# Substitutions in a nanobody against holo-[acyl-carrier-protein] synthase

The target was holo-[acyl-carrier-protein] synthase from the Terrabacteria group.

Target sequence: MITGIGVDIVDLARFDRAITRTPKLVPRLFAESERDLPLHSLAARFAAKEAVIKALGRADVVRAIDIEVVSDEHGNPSLHLHGAVAELAAQRGIRHWHLTMTHDAGVACAFVVAETEDAR

Starting nanobody, numbered sequentially along the chain: QVQLVESGGGVVQPGRSLRLSCAASGFISLPSEMGWYRQAPGKQRELVASIIVLIDETNYADSVKGRFTISRDNSKNTMYLQMNSLKPEDTAVYYCAKRPLLRAGARRYWGQGTQVTVSS

This is the structural model for those sequences.
Amino acid sequence: MITGIGVDIVDLARFDRAITRTPKLVPRLFAESERDLPLHSLAARFAAKEAVIKALGRADVVRAIDIEVVSDEHGNPSLHLHGAVAELAAQRGIRHWHLTMTHDAGVACAFVVAETEDAR
Amino acid sequence: QVQLVESGGGVVQPGRSLRLSCAASGFISLPSEMGWYRQAPGKQRELVASIIVLIDETNYADSVKGRFTISRDNSKNTMYLQMNSLKPEDTAVYYCAKRPLLRAGARRYWGQGTQVTVSS
């Protein structure tokens, strides 16, 4: 059963300017596995983190670094949650996360679906 | 939905000090910029001081450098403005503000304001 949906859009130019002017944001927002990615990939991952927050509906326990996007050998993304975010998802019975990301027309976009165990 | 509540305003004599507080609650996208703005009667609202959450980088209007200090208490989700050596020209309604830095279409959220009056 779907219990949450989140979408977020990140302006690439604004993201670039913010990161370039304040590079200390990168290690505070992105896991070490994410930090060396190109700008558009970082922006998409930030959109994914925000989309997860929206799908959960709770920002008060969420840190962006605890929402990690991991790619497999084929480049397919998946979500790895840590800390208080993982605990909240478990408390809500969330068993499955679905993620897709894209960038085009000057923006990055991420779309996230949270599912509980099938109960019907 | 972000809610911002200012406190600490009042009437003081020139040369004295006040400390303003801004308590934040509700959904908070990270990273964000928080700040203090002021508006005197008949004038436009102007930035006084700002701070980037997570990295604590600060910025000040020239008119308040050396006299005002912005700070945060992470444990209380509260921002402060220490105002020293107050002058009659500092008389205004002071507003707390917050905006996300990295999201497309991000809007600035405002508190209700607190009055600061500096007069002999």

All structures and effects on binding described here were computed, not measured.

## E57Y

In the nanobody's CDR2, E57 only grazed target T22 and K24. With tyrosine there, predicted binding was weaker than for the starting design, which remained the incumbent. The mutant could not be placed reliably on the target, leaving the cause unclear.

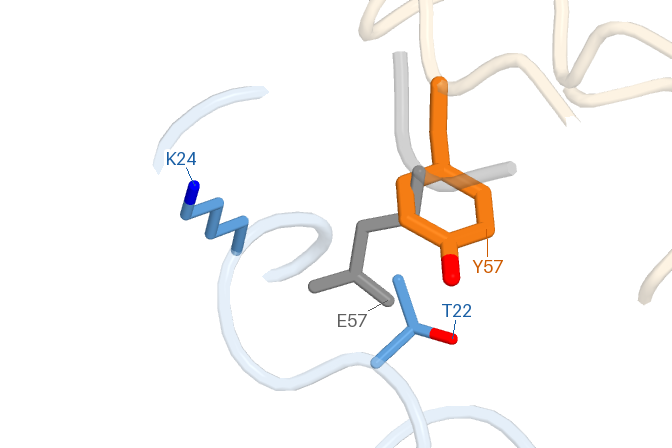
E57Y beside target T22 and K24, with the old side chain gray, the new one orange and target residues blue. These views use one predicted model apiece and draw its polar contacts as dashes; the text follows the consensus of the predictions, so the two can differ.

## L30E + E57I

L30 in CDR1 lightly touched target F46 and E50, while E57 lay at the edge of target T22 and K24. Replacing both was expected to reduce affinity sharply. No dependable pose emerged. The new glutamate may have been repelled by target E50, but the two substitutions' effects could not be separated.

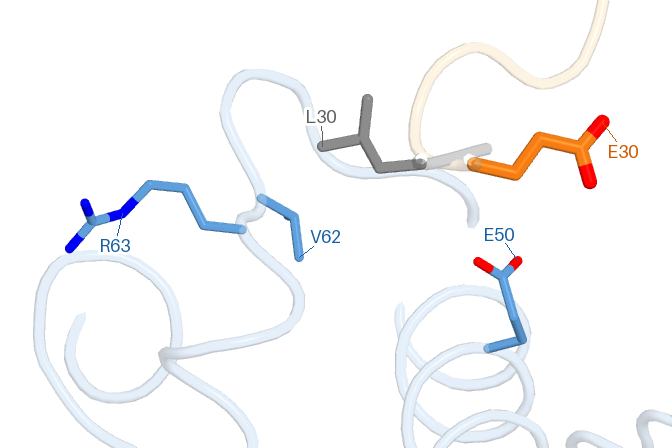
L30E with target E50, V62 and R63.

## I55R

Arginine replaced I55, a CDR2 residue that rested against target T22 and K24. Predicted binding became much weaker. The mutant's placement was uncertain, though a long, positive side chain would plausibly fit poorly where a compact hydrophobic one had lain against a lysine.

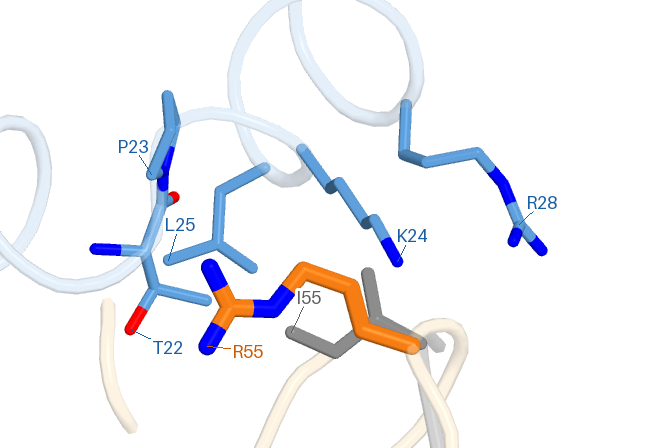
I55R laid onto the incumbent's pose, near target T22, K24, L25 and R28.

## L30H

This mutant changed L30 alone, at its glancing contact with target F46 and E50. Predicted binding was essentially unchanged, and the incumbent stayed. Histidine brushed the same two residues, suggesting that neither side chain contributed much in this setting.

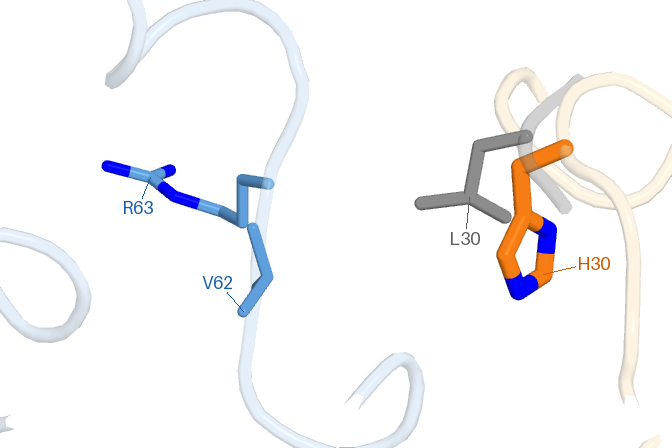
L30H with target V62 and R63.

## A104Y

A104 in CDR3 formed a backbone-to-backbone hydrogen bond with target I9 and lay against the strand residues I9, V10 and D11. Tyrosine was expected to reduce affinity. No reliable pose was found, but such a close approach between backbones may have left little room for an aromatic ring.

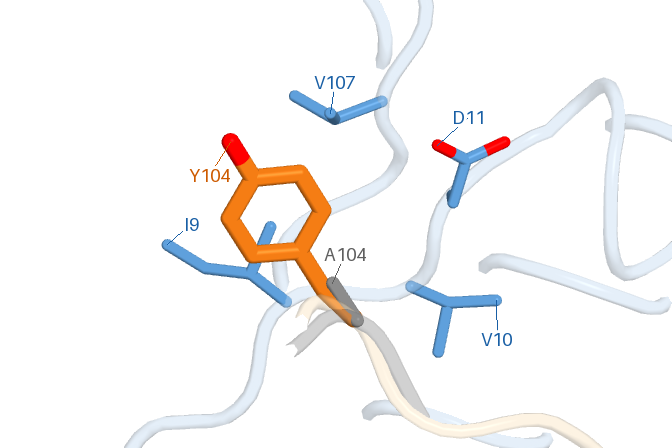
A104Y with target I9, V10, D11 and V107.

## I55T

The nanobody's I55, in contact with target T22 and K24, was changed to threonine. The mutant's predicted binding was weaker, and its pose was uncertain. Threonine keeps isoleucine's branched shape but is smaller and more polar, so it probably offered less hydrophobic surface.

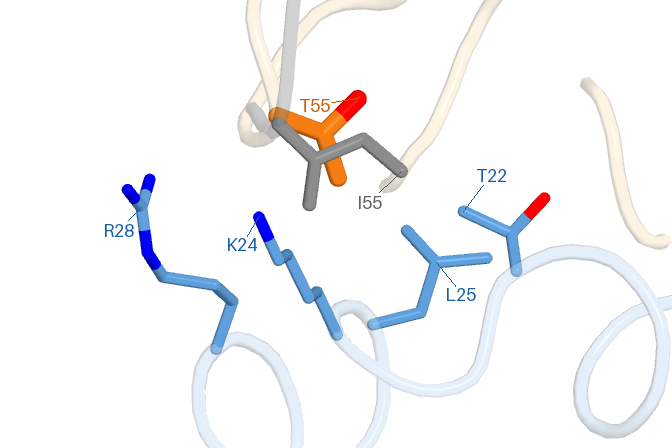
I55T with target T22, K24, L25 and R28.

## I55Q

Glutamine took the place of the same isoleucine beside target T22 and K24. This was expected to reduce affinity greatly. The new contacts could not be established. Like arginine, glutamine is flexible and has a polar end, so the position seemed to prefer a compact, nonpolar side chain.

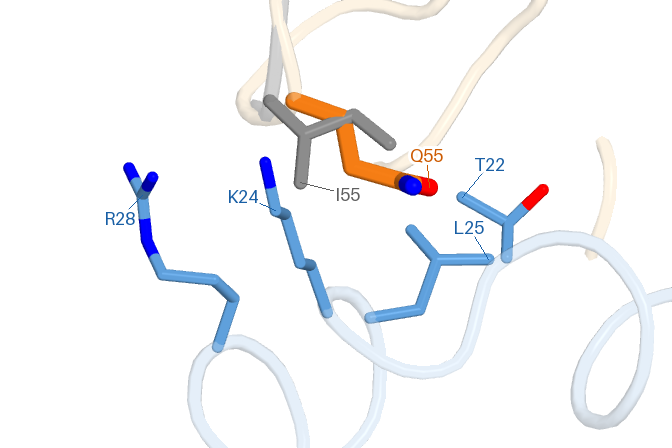
I55Q superimposed on the incumbent's pose, with target T22, K24, L25 and R28.

## I28V

I28 in CDR1, which scarcely reached target A59, was shortened to valine. Predicted binding stayed about level, and the substitution was not kept. Valine made no consistent target contact, so the deleted carbon had probably done little at the interface.

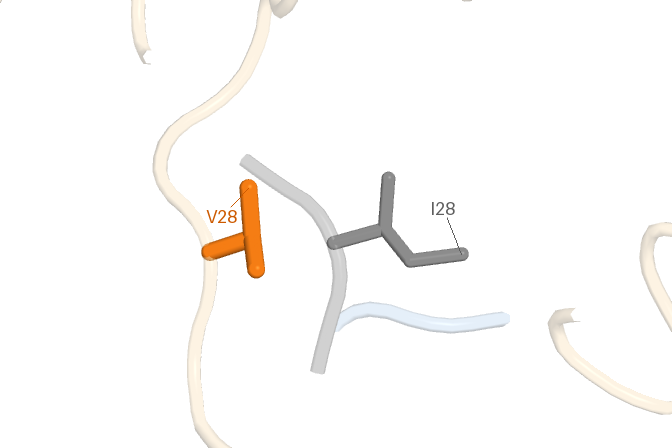
I28V, with no target residue near enough to draw.

## R103L + A106G

Two CDR3 residues changed together. R103 had held its positive charge near that of target K54, and A106 had just reached target R14. Predicted binding was stronger, and this mutant became the incumbent.

L103 lay against target D8, F46 and E50, and its backbone hydrogen-bonded to target R14. G106 touched that arginine as faintly as alanine had. Relief of charge repulsion, along with the new contacts, was a plausible explanation, although neither substitution was tested alone.

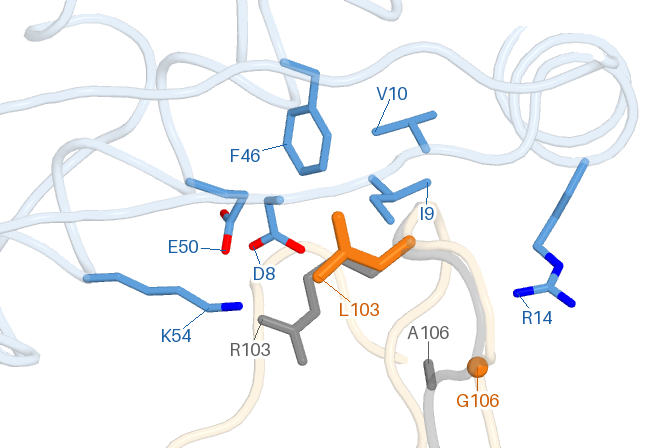
R103L + A106G amid target D8, R14, F46, E50 and K54.

## I52V

In the new incumbent, I52 of CDR2 made only marginal contact with target T22 and L25. Trimming it to valine was expected to reduce affinity. V52 had no persistent contact with the target. Isoleucine may have supplied a small but useful contact, or helped to support its own loop.

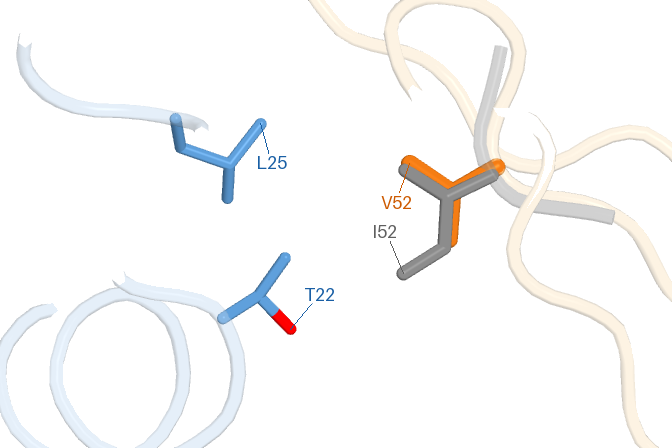
I52V with target T22 and L25.

## L101D

Aspartate replaced L101, a CDR3 residue that leaned on target A18. Predicted binding weakened.

The nanobody shifted, and D101 sat near the similarly charged target E50. Binder L102 lost target F15 and F46, and binder I55 lost target L25. In exchange, binder L103 reached target F15 and A18, and the backbone of binder A104 hydrogen-bonded to target R14. These gains apparently did not offset the repulsion and lost packing.

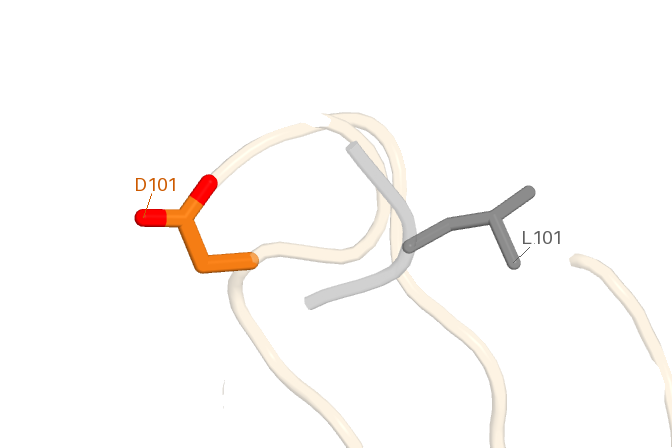
L101D with the incumbent laid onto the new pose and no target residue close enough to show.

## L54I + I55V

In CDR2, L54 contacted target R28 and L29 and made a backbone hydrogen bond to R28, while its neighbor I55 lay against target T22, K24 and L25. Changing both left expected affinity about the same, so the incumbent was retained.

I54 kept the bond and packing with target R28 but lost L29. V55 held target K24 and L25, and binder L101 gained contact with L25. Branched hydrophobic residues seemed able to stand in for one another here.

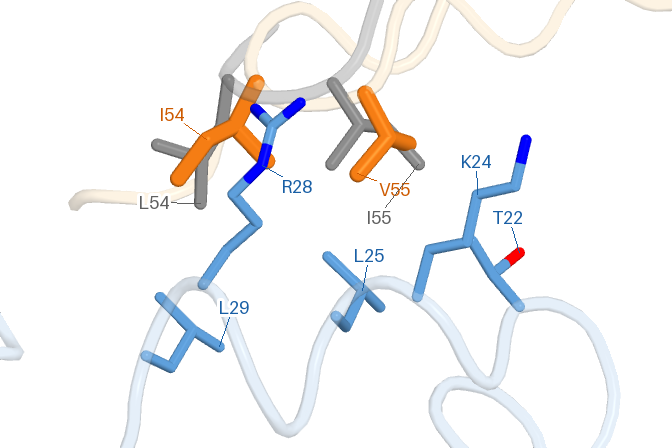
L54I + I55V with target T22, K24, L25, R28 and L29.

## I52L

The nanobody's I52, on the fringe of target T22 and L25, was swapped for its isomer leucine. Weaker binding was predicted, with no trustworthy pose. Since valine had also fallen short, isoleucine's particular shape may have mattered, though its sparse contacts did not explain why.

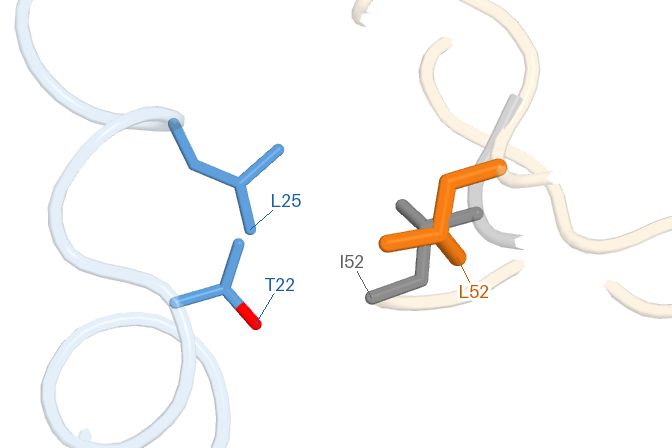
I52L with target T22 and L25.

## A104E

Glutamate was introduced at binder A104, which hydrogen-bonded to the target I9 backbone and lay along I9, V10 and D11. The substitution was expected to reduce affinity.

E104 had no stable target contact, and neighboring L103 lost its packing with target D8 and F46 and its bond to R14. Binder L54 and L102 gained contacts with target L25 and A18, respectively. As with tyrosine, the larger side chain probably did not fit against the strand, and the negative charge of target D11 may have added repulsion.

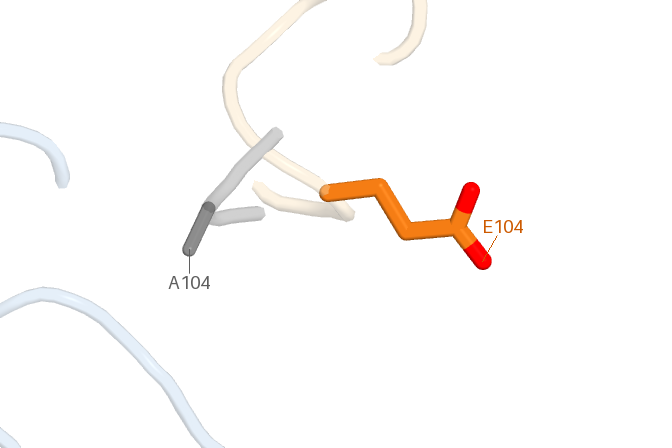
A104E with the incumbent overlaid on the new pose and no target residue within drawing range.

## L103N

Binder L103, which touched target D8, F46 and E50 and bonded through its backbone to R14, became asparagine. Predicted binding was comparable, and leucine was kept.

N103 preserved the backbone bond and hydrogen-bonded to target D8, while binder L30 gained contact with target I53. That two such different neutral residues served similarly suggested that the earlier gain owed little to leucine's hydrophobicity in particular.

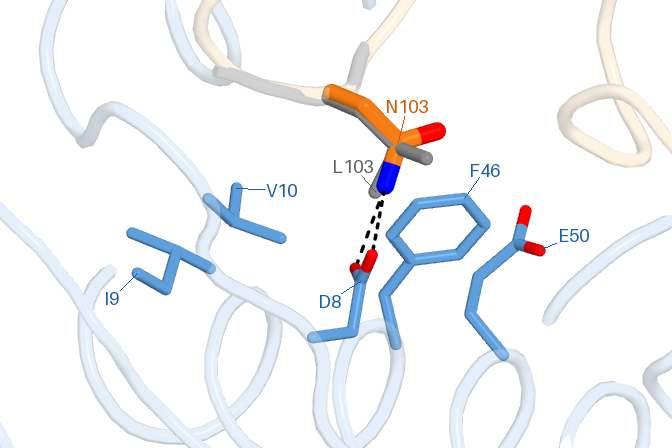
L103N with target D8, I9, V10, F46 and E50.

## F27I + L102P

F27 in CDR1 skimmed target I53, whereas L102 in CDR3 nestled against target F15 and F46. Together, the substitutions made predicted binding far weaker. The complex could not be modelled with confidence. Proline may have distorted CDR3 and disrupted its packing on the two rings, but F27I could also have contributed.

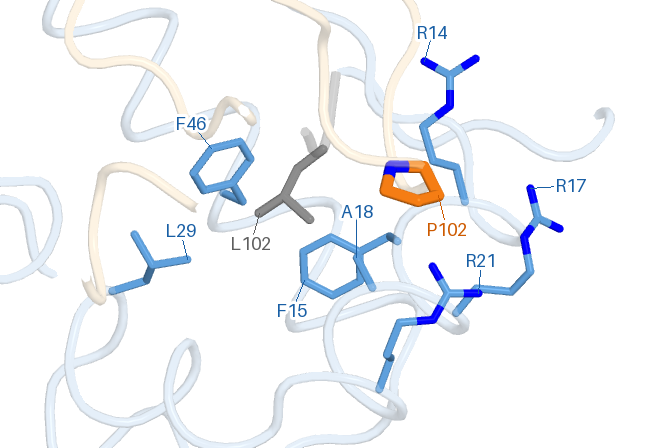
L102P laid onto the incumbent's pose, near target F15, A18, L29 and F46.

## L54D

Aspartate replaced binder L54, which packed against target R28 and L29 and made a backbone hydrogen bond to R28. This was expected to reduce affinity substantially, and no reliable pose resulted. Although a nearby arginine might seem to invite an acid, the site probably needed hydrophobic packing, consistent with its tolerance of isoleucine in L54I + I55V.

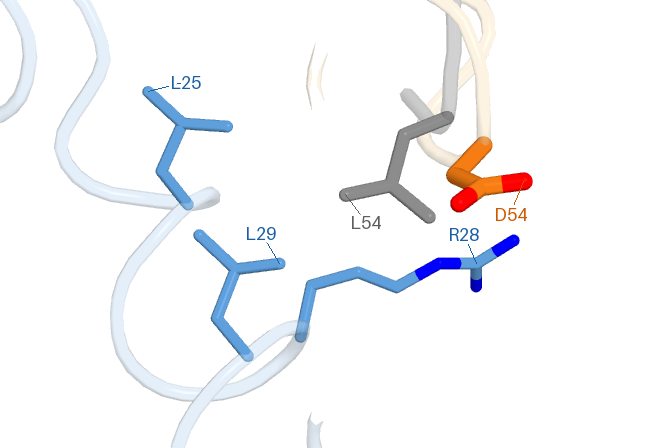
L54D with target L25, R28 and L29.

## P31V

P31 in CDR1 sat on a hydrophobic patch formed by target L25, L29 and F46. Valine was expected to enhance affinity, and it joined R103L + A106G in the incumbent.

V31 retained target L29 and F46, though not L25. The gains appeared next door, where binder L30 packed against target K49 and E50 and formed a backbone hydrogen bond to E50. Removing proline's ring may have freed CDR1 to settle against that helix.

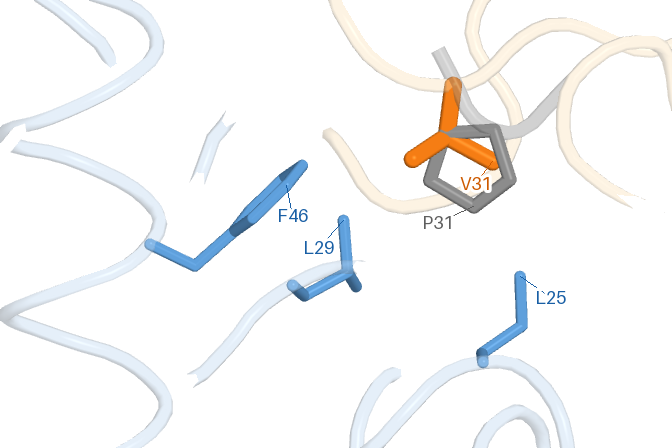
P31V with target L25, L29 and F46.

## L102M

Methionine replaced binder L102 at its contact with target F15 and F46. Predicted binding was stronger, and the substitution was carried forward.

M102 kept both aromatic partners, added target A18 and formed a backbone-to-backbone hydrogen bond with target D11. Binder I55 and E57 gained packing with target T22, and binder L101 with target A18, while binder A104 lost target V10. The flexible, unbranched methionine probably filled the hydrophobic site while letting the backbone approach the strand.

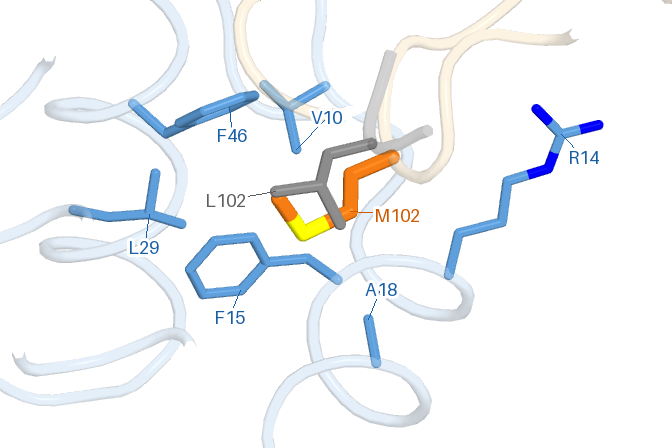
L102M with target V10, R14, F15, A18, L29 and F46.

## P31V + L102M + R103L + A106G: what the target favored

The best design carried these substitutions. Its predicted binding was far stronger than that of the starting nanobody, and its interface was modelled with confidence.

Final sequence: QVQLVESGGGVVQPGRSLRLSCAASGFISLVSEMGWYRQAPGKQRELVASIIVLIDETNYADSVKGRFTISRDNSKNTMYLQMNSLKPEDTAVYYCAKRPLMLAGGRRYWGQGTQVTVSS

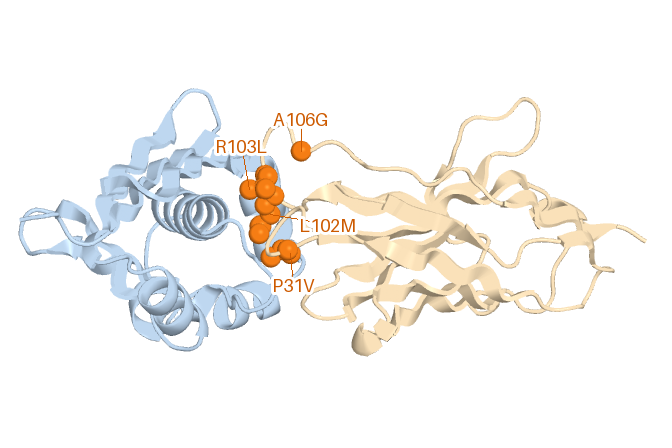
The whole final complex, with the target pale blue, the nanobody pale orange and the side chains that differ from the start as orange spheres.

The predictions favored a CDR3 that combined hydrophobic packing with backbone hydrogen bonds. Binder L101 and M102 covered target A18, with M102 also reaching F15 and F46. The backbones of binder positions 102, 103 and 104 bonded to target D11, R14 and I9, respectively. Methionine was preferred over leucine at 102, neutral leucine or asparagine suited 103, and small alanine did best at 104. Binder R99 remained near target R14, a possible repulsion that went untested.

In CDR1, the predictions favored valine over proline at 31, against target L29 and F46. Binder L30 ended up against target F46, K49, E50, I53 and A64, binder S29 hydrogen-bonded to target E50, and binder F27 met target I53 and A59. In CDR2, they favored isoleucine at 52 and branched hydrophobic residues at 54 and 55, facing target T22, L25, R28 and L29.

The changes to avoid, by these predictions, were polar or charged residues at binder position 55, aspartate at 54 or 101, tyrosine at 57 and large side chains at 104. Glutamate at 30, proline at 102 and arginine at 103 also looked unfavorable, although that evidence came only from paired substitutions.